Interviewer: The target is an ASCH domain-containing protein from Eubacteriales, possibly just one domain of it: MKEGYKLEDTIILNGKVGWVNTGDDADSIIGIQNIQKVKRFSGEEIVVSNDGFAFSKEMESRCGWLDRYASIQMLTGDTPIDMDHIDETKIVSMEGITESEYYHRYSDYTGYLWTEEEFKCGGHDLLKILEGNMGKYIHIEIELYSRC

The starting antibody Fv is: VH: EVQLQESGPSLVKPSQTLSLTCSVTGDSVTSGSWSWIRKFPGNKLEYMGYINKDGNPNYHPSLKSRISITRDTSKNQYYLQLNSVTTEDTATYYCASPKDIVWGAGTTVTVSS VL: DIVLTQSPATLSVTPGDSVSLSCRASQSIRPHLHWYQQKSHESPRLLIKYAHKLASGIPSRFSGSGSGTDFTLSINSVETEDFGMYFCQQVYDDEPTFGGGTKLEIK

Structure prediction before any mutation:
């Protein structure tokens, strides 16, 4: 529990790290495929698209990523992660102020406008962390806090 | 369906200028960035440059001093000019479309005395 | 400049084998990588767009994976028509460079 902060939401994601198609060829965003659960603090379950949970897009548009303090716990593996048998000694944790930055790039060669993103918690770039786990199964729990 | 065909001389002498034409059907040369690529003996590919939808070229830095890519929109063609060639410019030259990346059949150019 | 390093340089296999070809970038290019096949006396053919998207008309035994700096082209159950050269190309910047190629040949 963080002093001076109020817990606003807890998001639980369980699935496989991969590309989520959001449109044109250059529009794939890293995210969670074959998602088994998207759950919020209220207990509300959210049905995501068949393509999966496009991480940065969904976190900003549906979960309120901006101007928060986040506590994130994640576990990766080569096989589906059993929610009932989580090995807590293998959880990777990070926390800090949430930040996002978007850079629009026009590729003169391809003719497409595409977005490069920074998506950080406490200085850790979550999109790069997900890229490093491409094709692995992941369980990730995100607590989002706002200032009191 | 986009089709590209390279044409030009098969033999060029050292120090001369290599000039090639790419004739395009099924799409406009103004629809995107149209490329020149070459394949050396030994199966090495080199990206040479492109001409974009606005008619502005972009060149590989190693070629910038001696390459020119231009187009003629009325003929739906674009062109490669490579000055001061040497035997190291012997290669198969390809043109390639944007978007769906269709390559022409290629034309082999030998630089020899 | 973004340098692409393909490995192995040559891969000898028997038809029916499954294989993987590697392409590594000198800096992150996210998913902005294409794969091409070139058979003897033919022009290159686009196989995979943006690391993982199968190009039109390409058999499903071809697949691509990876992001950032490490990319893989996979061929499930190699067929006799698959032998030839394979190239990766980065399309991240406006100098879309190629890898050195991998030759897939019959054992």
């Amino acid at each position: 529990m963080k002093e001076g902060y109020k817990l606003e939401d807890t998001i639980i994601l369980n699935g496989k790290v991969g590309w989520v198609n959001t449109g044109d060829d250059a529009d794939s965003i890293i995210g969670i495929q074959n998602i088994q659960k998207v759950k919020r603090f209220s207990g509300e379950e959210i049905v995501v698209s068949n393509d999966g949970f496009a991480f940065s897009k969904e976190m900003e548009s549906r979960c309120g990523w901006l101007d928060r303090y986040a506590s994130i716990q994640m576990l990766t593996g080569d096989t589906p992660i059993d929610m009932d048998h989580i090995d807590e000694t293998k959880i990777v944790s990070m926390e800090g102020i949430t930040e996002s930055e978007y850079y629009h790039r026009y590729s003169d060669y391809t003719g497409y406008l595409w977005t490069e993103e920074e998506f950080k918690c406490g200085g850790h770039d979550l999109l790069k962390i997900l890229e490093g786990n491409m094709g692995k199964y992941i369980h990730i729990e995100i607590e989002l806090y706002s200032r009191c | 369906e986009v089709q590209l065909q390279e044409s030009g001389p098969s033999l060029v002498k050292p120090s001369q200028t290599l000039s090639l034409t790419c004739s395009v059907t099924g799409d406009s040369v103004t629809s995107g960035s149209w490329s020149w690529i070459r394949k050396f003996p030994g199966n090495k590919l080199e990206y040479m440059g492109y001409i974009n939808k606005d008619g502005n070229p972009n060149y590989h830095p190693s070629l910038k001093s001696r390459i020119s890519i231009t187009r003629d929109t009325s003929k739906n063609q674009y062109y490669l000019q490579l000055n001061s060639v040497t035997t190291e410019d012997t290669a198969t030259y390809y043109c390639a479309s944007p978007k769906d990346i269709v390559w022409g059949a290629g034309t082999t150019v030998t630089v020899s005395s | 400049d973004i340098v692409l390093t393909q490995s192995p340089a040559t891969l000898s296999v028997t038809p029916g084998d499954s294989v993987s070809l590697s392409c590594r970038a000198s800096q992150s290019i996210r998913p902005h990588l294409h794969w091409y096949q070139q058979k003897s006396h033919e022009s290159p053919r686009l196989l995979i767009k943006y690391a993982h998207k199968l190009a039109s008309g390409i058999p499903s035994r071809f697949s691509g994976s990876g992001s950032g700096t490490d990319f893989t082209l996979s061929i499930n159950s190699v067929e006799t028509e698959d032998f030839g050269m394979y190239f990766c190309q980065q399309v991240y910047d406006d100098e879309p460079t190629f890898g050195g190629g991998t030759k897939l040949e019959i054992k």

Where does it sit?

Designer: Every structure and outcome here is a model's prediction, and none is a measurement. Numbering is sequential along each chain, and antibody residues carry VH or VL. Both chains surround the target's Asp108–Tyr109 loop. VL also covers the target loop around Asp25 and the strand residues Trp19 and Trp114.

Interviewer: The first step is VL Asp94 to Thr, in CDR-L3. What happens?

Designer: It is inferior by the score, so the start remains the working design. The aspartate hydrogen-bonds to the backbone of target Asp108 and Tyr109. With threonine, the model cannot place the antibody reliably, suggesting that the carboxylate helps anchor it.

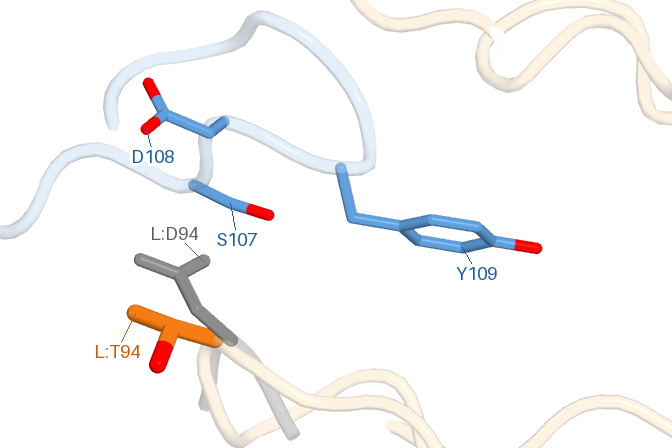
VL Asp94 to Thr near target Asp108 and Tyr109, with the old side chain gray, the new orange and target residues blue. Dashes in these pictures mark polar contacts in a single prediction; some don't hold up in repeat predictions, and the text doesn't count them.

Interviewer: What about VH Tyr50 to Gln, Lys99 to Tyr and Ile101 to Val?

Designer: That set is far inferior and is dropped. VH Tyr50 hydrogen-bonds to target Asp108 and lies against Tyr109, while the other two, in CDR-H3, make little or no contact. The mutant's placement is uncertain. Losing the ring may matter, but no mutation is isolated.

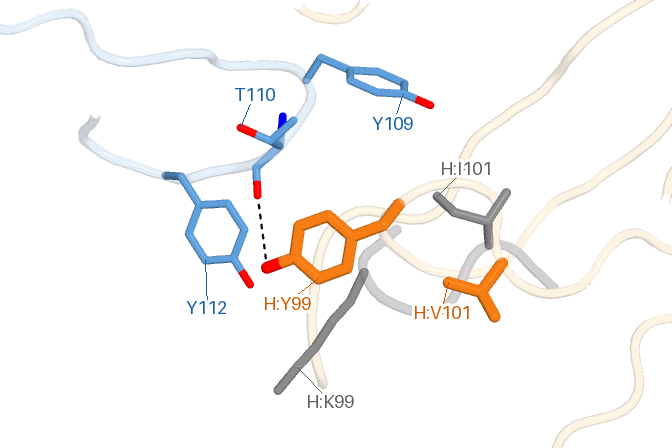
VH Lys99 to Tyr and Ile101 to Val, with target Tyr109, Thr110 and Tyr112.

Interviewer: And VL Pro31 to Asn, in CDR-L1?

Designer: The score rates it superior, and it becomes the working design. Asparagine keeps proline's contact with target Trp19 and adds a hydrogen bond to the Ala26 backbone. VL Arg30 trades its salt bridge to target Glu131 for backbone bonds at Ala26 and Ser28. Proline has no hydrogen to donate, so a polar replacement plausibly fits better.

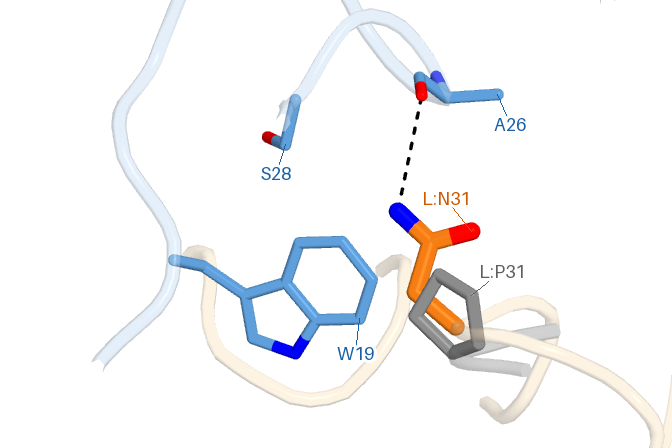
VL Pro31 to Asn, with target Trp19, Ala26 and Ser28.

Interviewer: Next come VH Asn52 to His, VL Asn31 to His and VL Tyr92 to Phe.

Designer: Together they are inferior, and none is kept. VL His31 preserves asparagine's contacts, but VH His52 loses the hydrogen bond to target Asp108, as does VH Tyr50. Lacking a hydroxyl, VL Phe92 gives up the bond to target Glu116 and only grazes Trp114. Any of these losses could contribute.

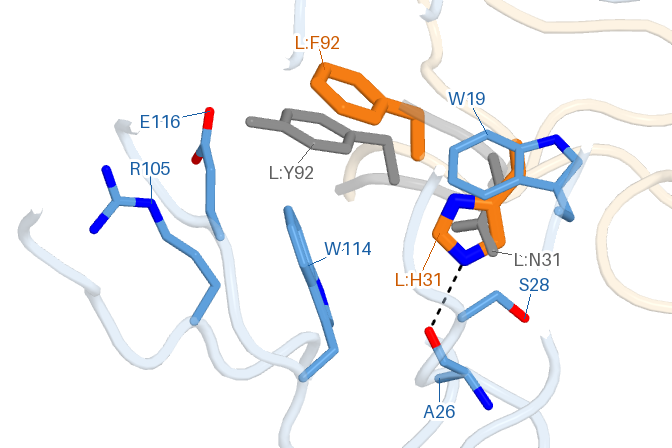
VL Asn31 to His and Tyr92 to Phe, with target Trp19, Ala26, Trp114 and Glu116.

Interviewer: How does VL Asp94 to Tyr fare?

Designer: By the score it is far inferior, and aspartate stays. Again, backbone bonds to the target's Asp108 loop give way to an uncertain placement. Although VL Asp94 sits near the like charge of target Asp108, neither neutral replacement helps, so its hydrogen bonding probably outweighs the repulsion.

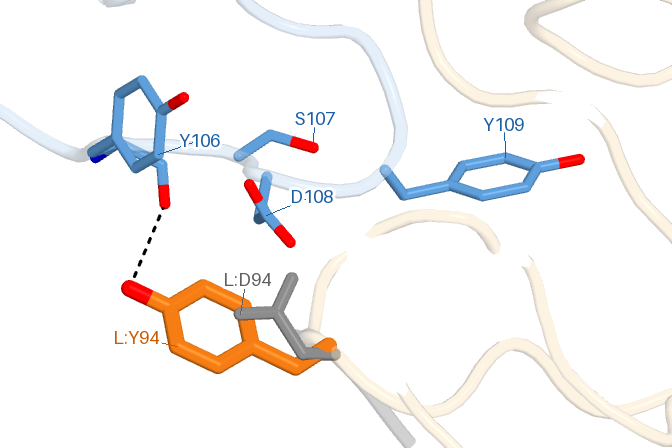
VL Asp94 to Tyr, with target residues Tyr106 through Tyr109.

Interviewer: What of Lys53 to Arg, Asp93 to Thr and Pro96 to Thr, all in VL?

Designer: The result is far inferior and is set aside. In CDR-L2, Lys53 bonds to the backbone of target Gly23, Asp25 and Asp27. Arginine keeps the charge but switches to Asn21, Ser28 and the Asp24 and Ala26 backbone. VL Thr96 still meets target Tyr109, while VL Thr93 loses a faint contact there. CDR-L1 also loses its bonds to target Ala26. Disturbing this network may be costly, though the blame cannot be divided.

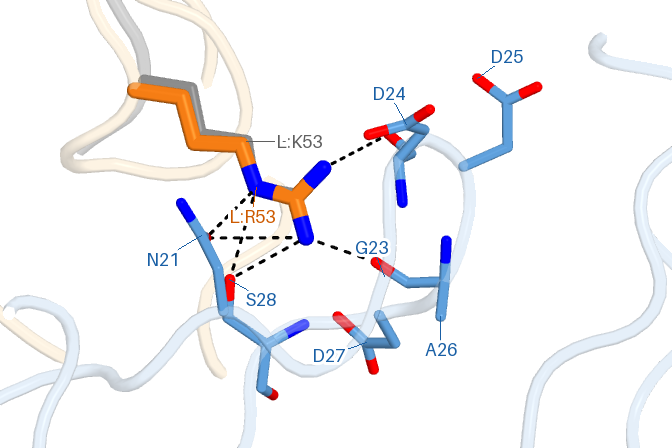
VL Lys53 to Arg, with target Asn21 and Gly23 through Ser28.

Interviewer: Then VH Trp34 to Arg, with VL His32 to Phe and Asp93 to Gly?

Designer: This combination is superior by the score, and all three carry forward. VL His32 rests on target Trp114, and the more hydrophobic phenylalanine also reaches Ala26 and Tyr112. VH residue 34 has no lasting target contact either way, and VL Gly93 only brushes the target. VH Ser35 and Pro98 newly engage target Tyr109, the serine through a hydrogen bond, while VL Asp94 loses its bond there. Better aromatic packing is a plausible cause, but the credit belongs to the set.

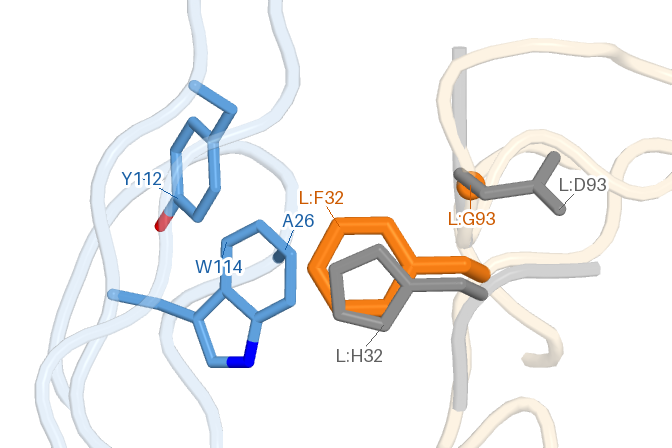
VL His32 to Phe and Asp93 to Gly, with target Ala26, Tyr112 and Trp114.

Interviewer: What does VH Pro98 to Arg do in CDR-H3?

Designer: It proves far inferior, so proline remains. Proline lies against target Tyr109 and Thr110, and arginine retains only Tyr109. VH Ser35 loses its hold on that tyrosine too. A long, charged side chain probably disrupts a snug pocket.

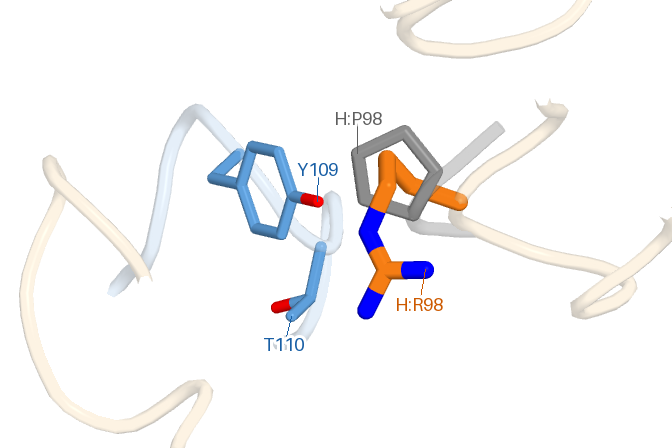
VH Pro98 to Arg, with target Tyr109 and Thr110.

Interviewer: And VL Tyr92 to Arg?

Designer: The score is essentially level, and tyrosine stays. It hydrogen-bonds to target Arg105 and Glu116 and leans on Trp114. Arginine keeps the Trp114 contact and forms a salt bridge with Glu116, but brings positive charge near Arg105. Attraction and repulsion may cancel.

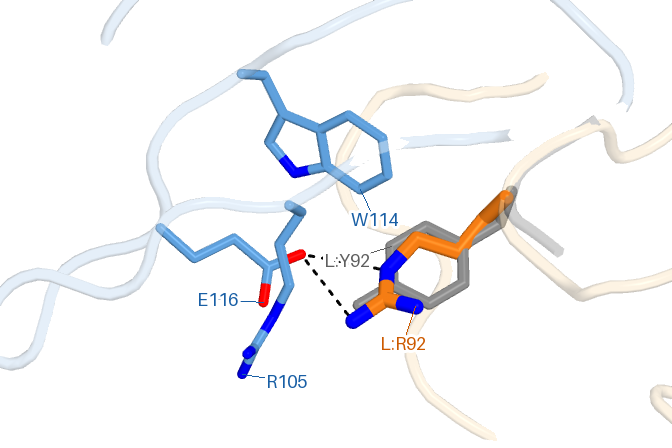
VL Tyr92 to Arg, with target Arg105, Trp114 and Glu116.

Interviewer: How about VL Asn31 to Tyr?

Designer: Tyrosine is inferior by the score and is not adopted. It keeps the contacts with target Trp19 and Ala26 and adds packing on Ala26 and Ser28. However, VL Arg30 leaves target Ala26, Ser28 and Trp114 for a salt bridge with Glu116. The larger ring may crowd its neighbor.

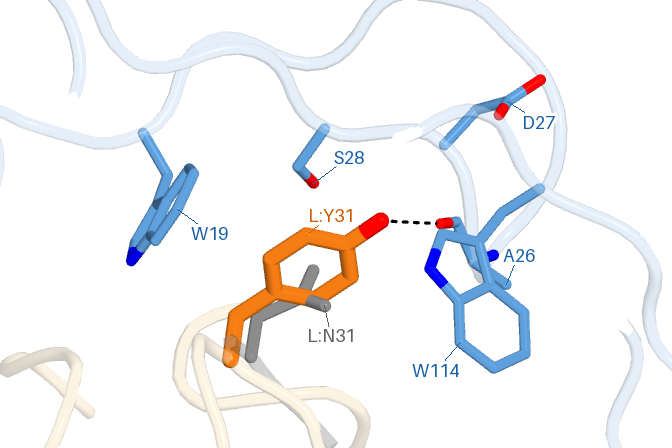
VL Asn31 to Tyr, with target Trp19, Ala26, Ser28 and Trp114.

Interviewer: Now VL Ala51 to Val, His52 to Tyr and Glu95 to Asn?

Designer: These make a superior design, which becomes the working one. Like histidine, VL Tyr52 lies on target Trp19 and hydrogen-bonds to Ser28. VL residue 51 still just skims Trp19, and residue 95 stays clear of the target. VL Lys53 gains a bond to target Asn21, while VL Arg30 loses one to Ala26. Such small shifts do not clearly explain the gain.

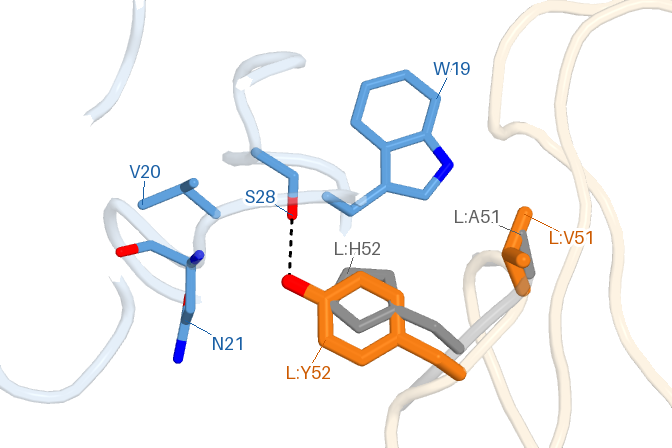
VL His52 to Tyr and Ala51 to Val, with target Trp19, Asn21 and Ser28.

Interviewer: What about VH Lys53 to Met, in CDR-H2?

Designer: It scores about the same, so lysine stays. Its glancing contact with target Tyr106 disappears, as does the packing of VL Asp94 on target Asp108. This peripheral position seems to contribute little.

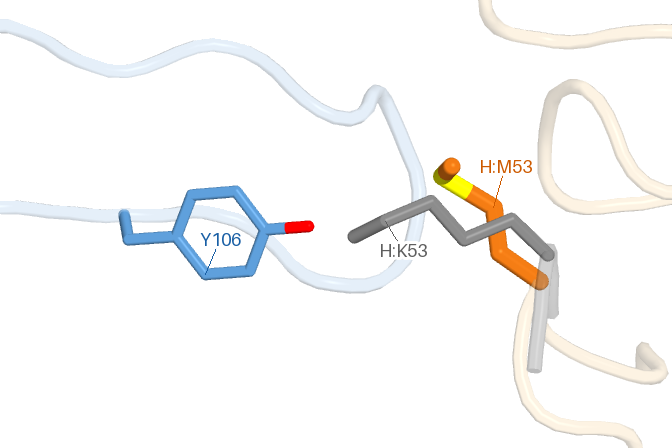
VH Lys53 to Met, with target Tyr106.

Interviewer: And VH Tyr50 to Trp, with VL Val91 to Pro and Tyr92 to Ser?

Designer: Far inferior by the score, they are discarded. VH Trp50 still covers target Asp108 and Tyr109 but loses the hydrogen bond. VL Pro91 keeps valine's contacts with target Tyr109 and Thr110, whereas the short VL Ser92 leaves Trp114 and Glu116. VL Asp94 also releases target Asp108. These losses probably add up.

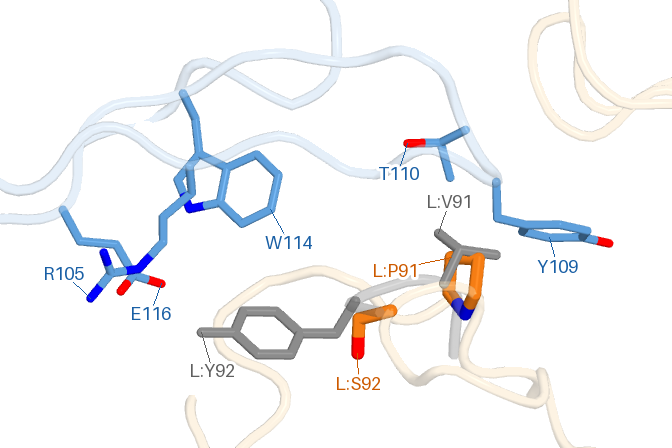
VL Val91 to Pro and Tyr92 to Ser, with target Tyr109, Thr110, Trp114 and Glu116.

Interviewer: What happens with VH Pro98 to Arg, plus VL Tyr50 to Leu and Tyr52 to Pro?

Designer: The outcome is far inferior, leaving the working design unchanged. VH Ser35 again loses target Tyr109. VL Leu50 keeps tyrosine's contacts with target Asp25 and Ala26 and adds Tyr112. VL Pro52 still touches target Trp19 but no longer bonds to Ser28. Since VH Arg98 is very damaging alone, the VL mutations are hard to judge.

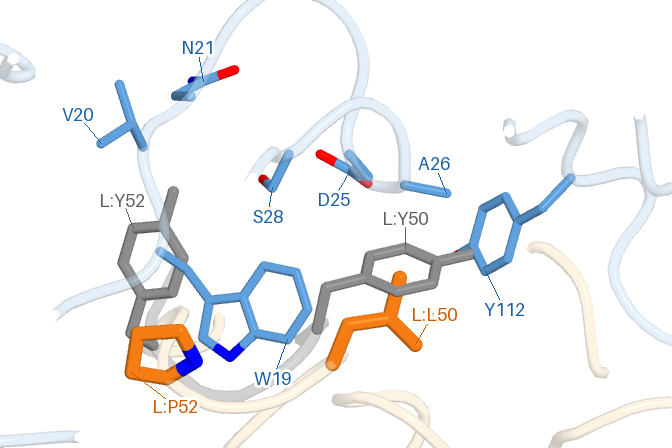
VL Tyr50 to Leu and Tyr52 to Pro, with target Trp19, Asp25, Ala26, Ser28 and Tyr112.

Interviewer: Which design is best overall?

Designer: The one combining VH Arg34 with VL Asn31, Phe32, Val51, Tyr52, Gly93 and Asn95. It is far superior to the start by the score, and its interface is confidently predicted: VH: EVQLQESGPSLVKPSQTLSLTCSVTGDSVTSGSRSWIRKFPGNKLEYMGYINKDGNPNYHPSLKSRISITRDTSKNQYYLQLNSVTTEDTATYYCASPKDIVWGAGTTVTVSS VL: DIVLTQSPATLSVTPGDSVSLSCRASQSIRNFLHWYQQKSHESPRLLIKYVYKLASGIPSRFSGSGSGTDFTLSINSVETEDFGMYFCQQVYGDNPTFGGGTKLEIK

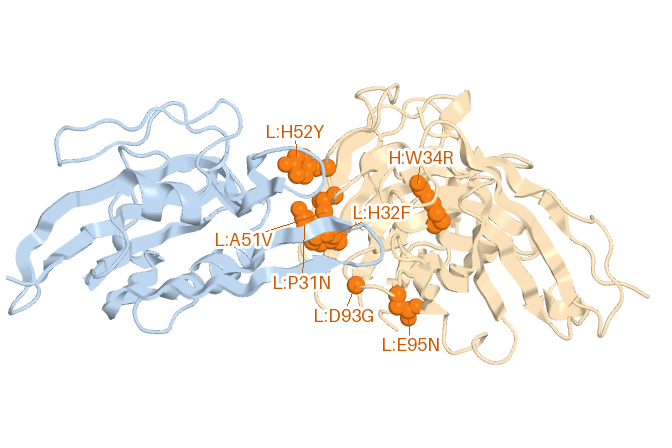
The final complex, with the target pale blue, the antibody pale orange and mutated side chains as orange spheres.

Interviewer: What does this target want from a binder?

Designer: The predictions favor enclosing target Tyr109 with VH Ser35, Tyr47 and Pro98 and VL Val91 and Pro96, while VH Tyr50, VH Asn52 and VL Asp94 hydrogen-bond to Asp108. Of those, VL Asp94 and VH Pro98 have the clearest support, from single mutations.

Around target Asp25, they favor positive VL Lys49 and Lys53, with a small polar residue at VL 31. The best design sets aromatic rings against the target's tryptophans, VL Phe32 on Trp114 and VL Tyr52 on Trp19, though both arrive alongside other mutations. At VL 92, tyrosine and arginine both serve, apparently by spanning target Trp114 and Glu116.

The predictions argue against replacing VL Asp94, putting arginine at VH 98 or tyrosine at VL 31, and combining mutations that strip hydrogen bonds from target Asp108 and Glu116.